# A minibinder against a DUF1828 domain-containing protein

The binder covered a mixed surface on a DUF1828 domain-containing protein from the Terrabacteria group. Short helical stretches and neighboring loops presented methionine and tyrosine side chains, several glutamates and an arginine. The 65-residue binder met them with helix 1, helix 3 and the loop leading into helix 3.

Target sequence: MTIINLMQAYELDKLSKLDFTDGEILHTLQTGDVSVWQEKVPNYEFSETMALYQEGEQIFIDALHGNYSIKYVTLPGIKRLLYIRFQLEEGKDYQLLETGIQHLTCDEEVIAKLQHMLSTNWSLAKQVDGTYSIFVK

Starting binder sequence: MVYAELKKLLKSMTLDQLREFFEKYPSDVDIDLESDAAGIIAEVIEFFSEELVEEYVELAKEYLN

Modelled complex:
């Protein structure tokens, strides 16, 4: 499981939402000219994406599909990932606490991804009521 | 591109400098200063408007000078 930083995670999420196929994305990276992406998301130069691709093509494809761990993430960062990546919202899908998250309700497939994505200082645990909690170890 | 310029300036700072910079020049956009450097910069690129980025390019140049 590849370890990435939050800049890489944000760029990959933006890229995954642009409706390009894996083949199209790889072709663009192979040309070295990401202007077609920058036209759609002007605040992003996608240099962190290019750096990840240069580490390895399969590593990049895995990360594009959410198969990565984040090196360091805070509680506000988890809230952002839940919203951006999984469309999970505070007050709807979970309760935000000062030190964590409780009553998280989502598909088990999402939980499996979260288990890998969260940095090692966070614990994800199923509660007796079937919801999940995320808290610092 | 003004976002790329700000990103370059912020990446030249250490984490301690990034935190000091945003404490000295606090923005209306809430930035998670407890994050690592990558996280702080990621939030700036994602959430700052172009007008705010233009302002912070000048502030960052002054801070680094």
């Amino acid at each position: 499981m590849t370890i990435i930083n939050l800049m890489q995670a944000y760029e990959l999420d933006k890229l995954s939402k642009l409706d390009f196929t894996d083949g199209e994305i790889l072709h663009t990276l192979q040309t070295g000219d990401v202007s077609v992406w920058q036209e759609k998301v002007p605040n992003y130069e996608f240099s962190e994406t290019m750096a990840l691709y240069q580490e390895g093509e399969q590593i990049f494809i895995d990360a594009l599909h959410g198969n990565y761990s984040i090196k360091y993430v805070t509680l506000p960062g988890i809230k952002r990932l839940l919203y951006i990546r999984f469309q999970l919202e505070e007050g709807k899908d979970y309760q935000l606490l000062e030190t964590g998250i409780q009553h998280l309700t989502c598909d088990e497939e999402v939980i499996a991804k979260l288990q890998h994505m969260l940095s090692t200082n966070w614990s994800l645990a199923k509660q007796v009521d079937g919801t999940y909690s995320i808290f610092v170890k | 591109m003004v976002y790329a310029e700000l990103k370059k300036l912020l990446k030249s700072m250490t984490l301690d400098q990034l935190r000091e910079f945003f404490e000295k020049y606090p923005s209306d956009v809430d930035i998670d200063l407890e994050s690592d450097a990558a996280g702080i910069i990621a939030e700036v690129i994602e959430f700052f408007s172009e007008e705010l980025v233009e302002e912070y390019v000048e502030l960052a140049k002054e801070y680094l000078n």

All structures and outcomes here were computed rather than measured, so every effect on binding is a prediction. Each variant was compared with the baseline, the best design up to that point.

## Helix 3 and the preceding loop

Variant E46N was predicted to be a severely compromised binder. In helix 3, the binder's E46 had packed against target Y10, formed a salt bridge with K14 and hydrogen-bonded to Y44. Asparagine is shorter and uncharged, so the salt bridge may have been missed in this background, but the model gave no reliable placement to inspect.

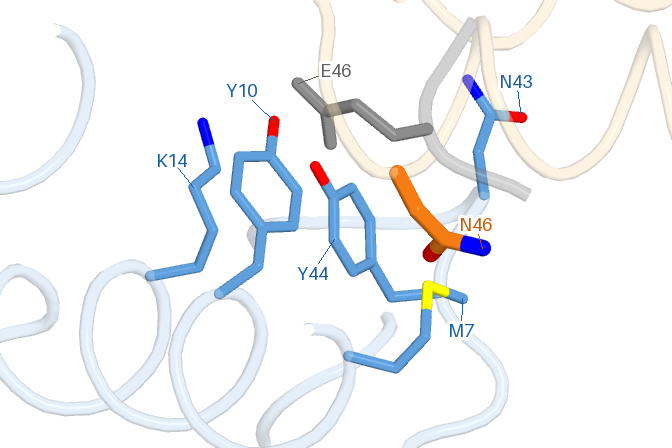
E46N near target Y10, K14 and Y44, with the old side chain gray, the new one orange and target residues blue. In every panel, a dashed line is a polar contact in that particular model; the text follows the consensus of the predictions, so the two can differ.

Carrying D32K, the modeled complex appeared far less stable than the baseline, and its arrangement was uncertain. The binder's loop residue D32 had hydrogen-bonded to target T74 and rested against T74 and P76. A long, positive lysine probably could not replace a compact hydrogen-bond acceptor there.

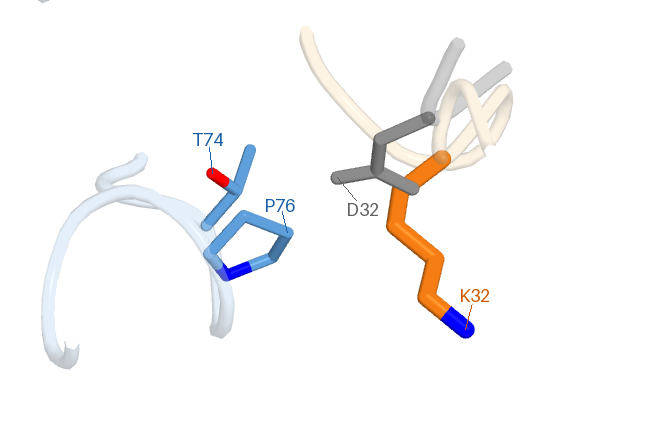
D32K beside target T74 and P76.

According to the structural model, A42T sharply decreased binding, leaving no dependable docking. The methyl group of binder A42, in helix 3, had lain against target M7 and Y10. Threonine's branched side chain may have been too bulky for so close an approach.

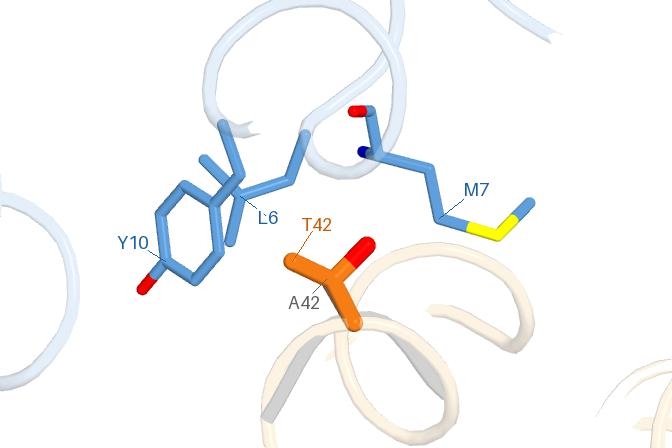
A42T with target L6, M7 and Y10.

Much weaker binding was computed for I45A, with no well-defined complex. Binder I45, also in helix 3, had packed against target Y44 and made a backbone hydrogen bond to N43. Alanine keeps the backbone groups, so the likelier cost was the lost hydrophobic surface against the tyrosine.

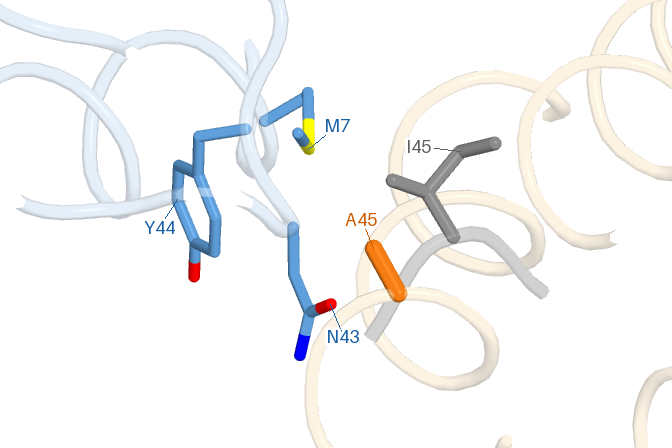
I45A with target M7, N43 and Y44.

Variant E34W behaved as a far poorer binder in the prediction and could not be placed reliably. The binder's loop residue E34 had only grazed target Y72 and T74, so lost contacts explained little. The large indole may have crowded the interface or disturbed the loop.

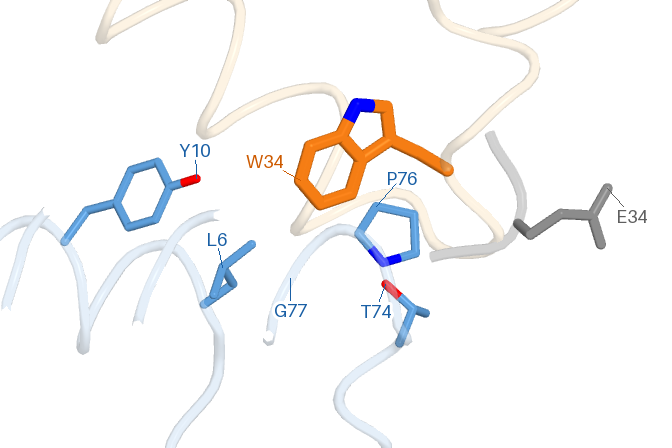
E34W near target Y10, T74, P76 and G77.

With I45K, the predicted complex looked much less stable and had no settled geometry. Lysine offered length where alanine had not, but it put a flexible, charged chain where the binder's isoleucine had met target Y44. Together, the two variants suggested a need for nonpolar bulk.

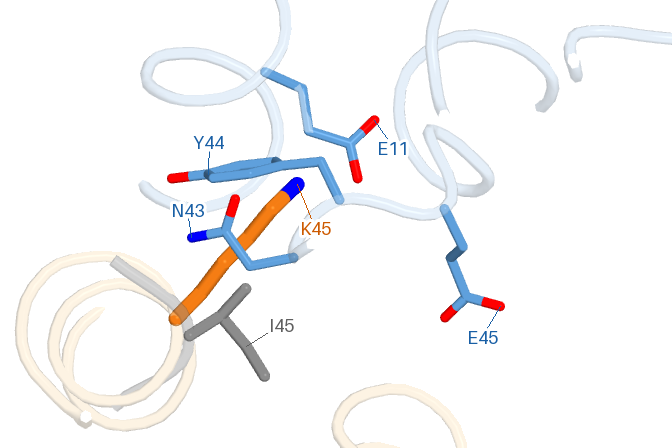
I45K among target E11, N43, Y44 and E45.

## Helix 1 and the loop near target Y72

The model indicated that Y3A greatly reduced binding, and it found no convincing orientation for the variant. Binder Y3, early in helix 1, had leaned on target N43. Removing the ring presumably gave up that packing, and perhaps some support for the helix itself.

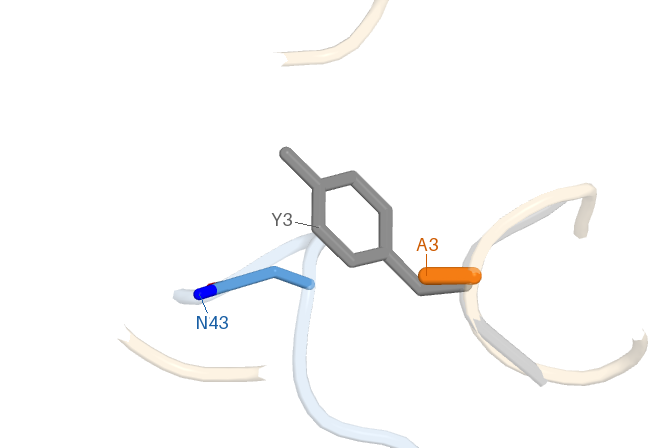
Y3A beside target N43.

The calculation for D36F gave much weaker binding and an unresolved binding mode. The binder's D36, in the loop just before helix 3, had packed against target Y72. Phenylalanine could in principle stack with a tyrosine, but aspartate often stabilizes the start of a helix, and that role or its small size may have mattered more. The starting design remained the baseline.

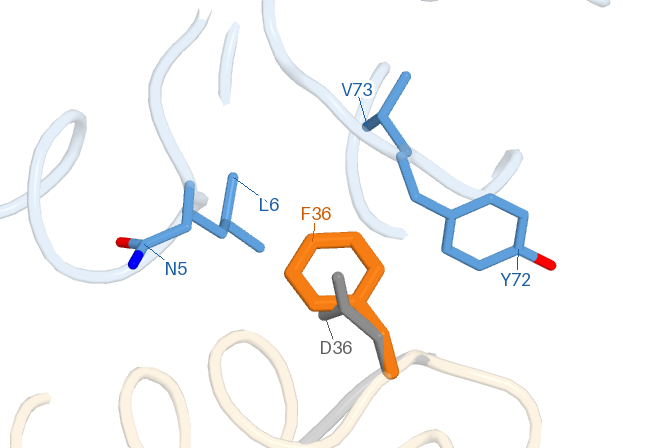
D36F with target N5, L6, Y72 and V73.

## The target-facing side of helix 3

Variant A38S was predicted to be an improved binder. Binder A38 had packed against target N5 and M7. Serine kept the N5 contact and hydrogen-bonded to the backbone of target L6, while packing on M7 passed from binder positions 38 and 41 to I45. A small hydroxyl satisfying a backbone group was a plausible source of the gain. A38S was carried into the baseline.

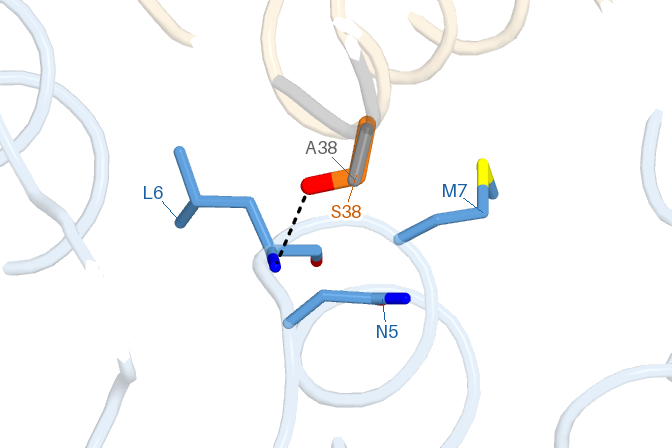
A38S with target N5, L6 and M7.

Carrying E43D, the modeled complex appeared more stable than that new baseline. Binder E43 had packed against target R80 and formed a salt bridge with it. Aspartate preserved both interactions and added a hydrogen bond to target Y10, suggesting that the shorter chain placed its carboxylate within reach of both partners. The baseline became A38S+E43D.

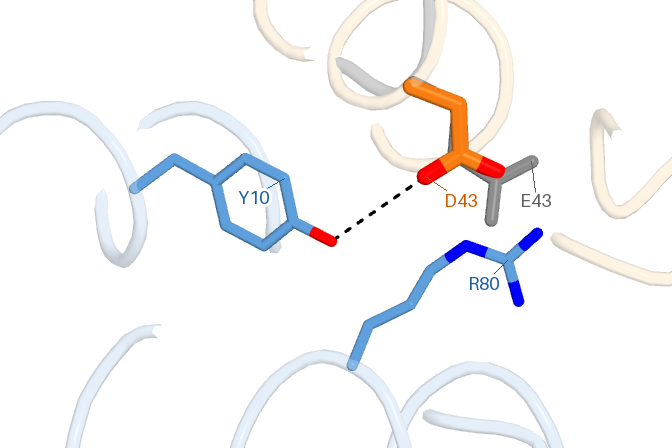
E43D with target Y10 and R80.

According to the structural model, E46N, now made on A38S+E43D, increased binding. Binder E46 had contacted target Y10, K14, Y44 and I84. Asparagine kept the Y44 hydrogen bond and the I84 packing, giving up the Y10 contact and the K14 salt bridge. Elsewhere, binder K7 gained packing against target E45 and E48, while binder A42 lost target M7 and binder D43 lost its bond to target Y10.

These contacts did not clearly explain the gain. The same mutation had been very damaging in the starting design, so the K14 salt bridge was not a general requirement. The two intervening mutations may have anchored helix 3 well enough to do without it, though neither was tested alone with N46. The baseline became A38S+E43D+E46N.

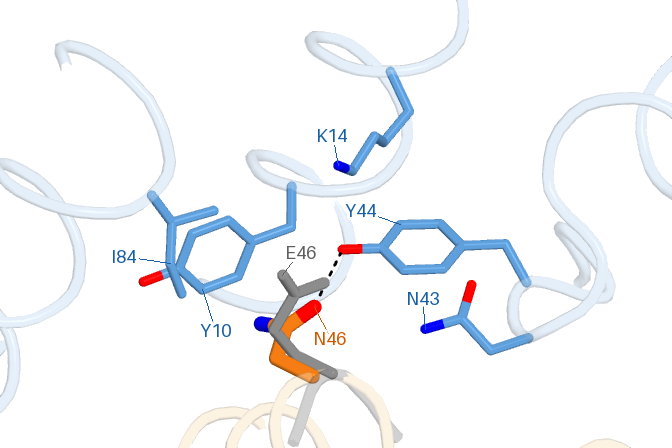
E46N with target Y10, K14, Y44 and I84.

## Around target R80 and the acidic patch

Essentially unaltered binding was computed for I31V. The binder's loop residue 31 only brushed target R80, whether as isoleucine or as the slightly smaller valine. A backbone hydrogen bond between binder D30 and target R80 disappeared without evident cost. The baseline kept I31.

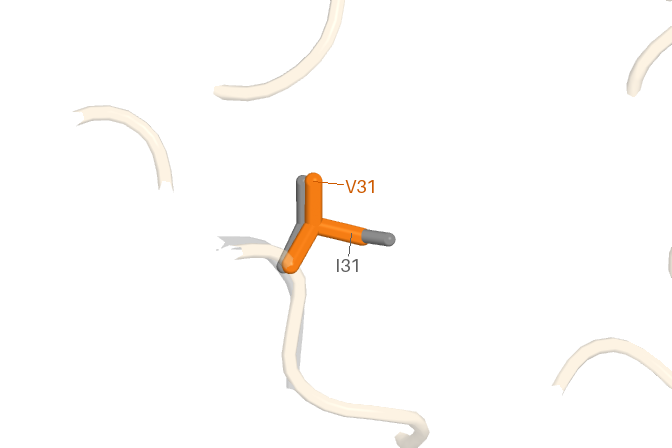
I31V, with no target residue close enough to be drawn.

Variant K7N behaved as a heavily compromised binder in the model. From helix 1, binder K7 had formed salt bridges with target E11, E45 and E48, packed against the latter two and hydrogen-bonded to S47. Asparagine held no lasting contact, the binder shifted, and its A4 came away from target E45. This acidic patch seemed to need lysine's reach and positive charge.

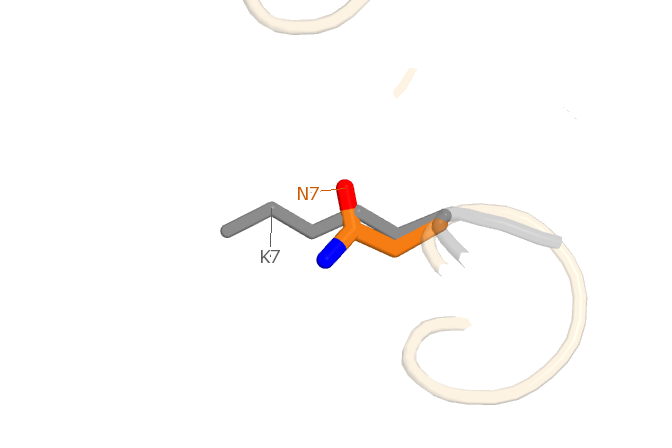
K7N, with no target residue near enough to appear.

## Helix 3 and the flanking polar contacts

With I45T, the predicted complex appeared far less stable than the baseline. Binder I45 had by then packed against both target M7 and Y44, alongside its backbone bond to N43. Threonine made no persistent contact, the binder moved, and its K7 lost the salt bridge to target E48. Keeping a branched shape evidently did not make up for a smaller, more polar side chain, consistent with the alanine and lysine results.

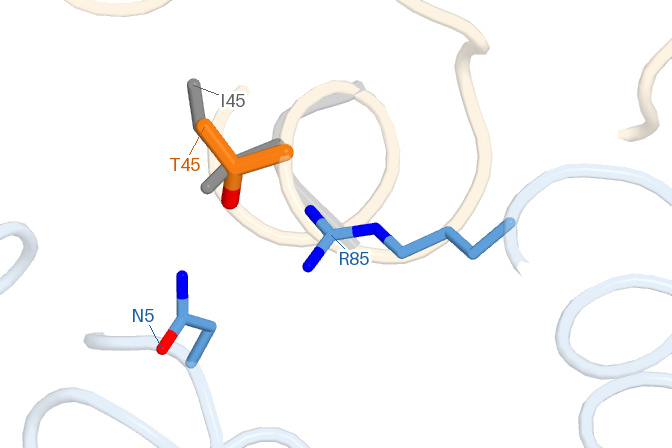
I45T in a superposition of the two binders, with target N5 and R85.

The model predicted that A42N strongly decreased binding, with no trustworthy arrangement of the two chains. In the baseline, binder A42 sat against target Y10. Like threonine, asparagine added both size and polarity, and either could have spoiled that close nonpolar contact.

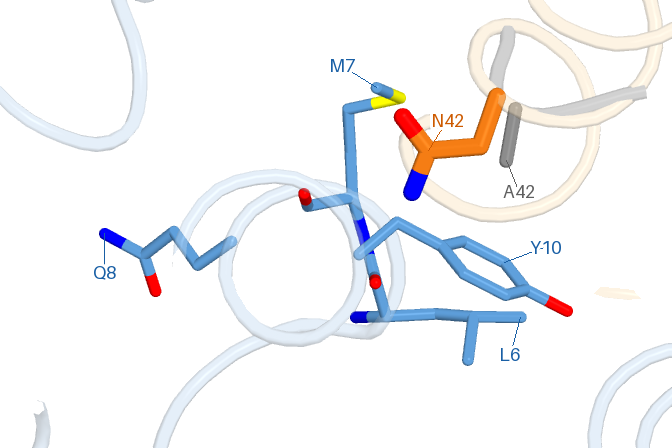
A42N with target L6, M7, Q8 and Y10.

For D32I, the computation gave far weaker binding and left the binder's position in doubt. Binder D32 had still hydrogen-bonded to target T74 and packed against P76. Isoleucine might have suited the proline, but its side chain cannot accept a hydrogen bond. It shared that limitation with lysine, which pointed to the carboxylate as the useful feature.

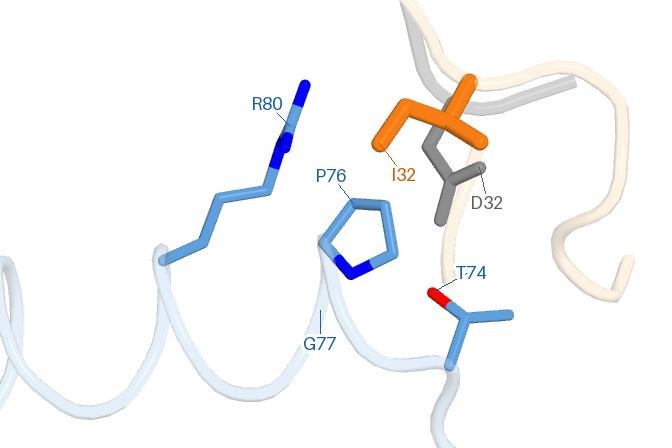
D32I with target T74, P76, G77 and R80.

Variant K11E was predicted to be a much worse binder and did not dock convincingly. Binder K11, one turn along helix 1 from K7, had formed a salt bridge with target E48. Reversing the charge removed that pairing and probably introduced repulsion from the acidic patch.

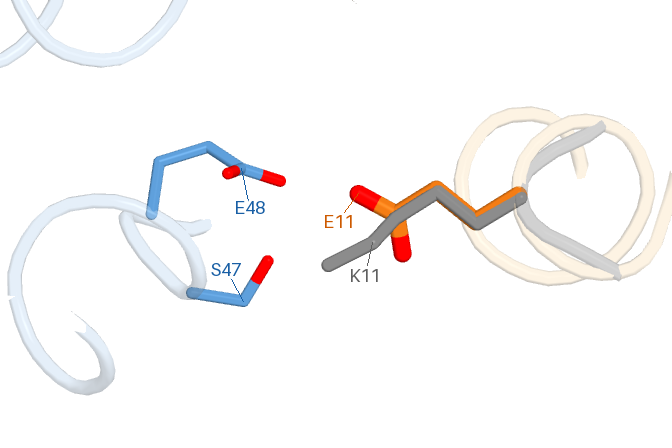
K11E beside target S47 and E48.

## What the target surface favored

The best design overall was A38S+E43D+E46N, predicted to bind far better than the starting design and with a confidently modeled interface.

Final binder sequence: MVYAELKKLLKSMTLDQLREFFEKYPSDVDIDLESDASGIIADVINFFSEELVEEYVELAKEYLN

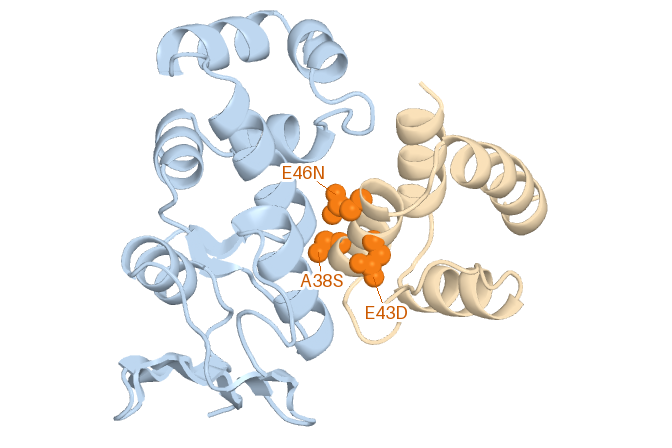
The final complex, with the target pale blue, the binder pale orange and side chains that differ from the start as orange spheres.

The predictions favored long, positive side chains at binder positions 7 and 11, facing the target's E11, E45 and E48, and an aromatic ring at position 3 against target N43. In the binder's loop, they favored aspartate at 32 for target T74 and at 36 beside target Y72.

Along helix 3, the preferred pattern was isoleucine at 45 against target M7 and Y44, alanine at 42 against Y10, serine at 38 for the L6 backbone and aspartate at 43 for R80. Asparagine at 46, bonded to target Y44, was favored only once S38 and D43 were present. Binder D30 and F47 also contacted target R80 but were never varied.

The models argued against removing or reversing the charges on helix 1's lysines, trimming Y3, enlarging A42, making I45 smaller or polar, replacing D32 with a basic or hydrophobic residue, and placing large aromatics at binder positions 34 or 36. The gains they predicted all came from small polar side chains on helix 3.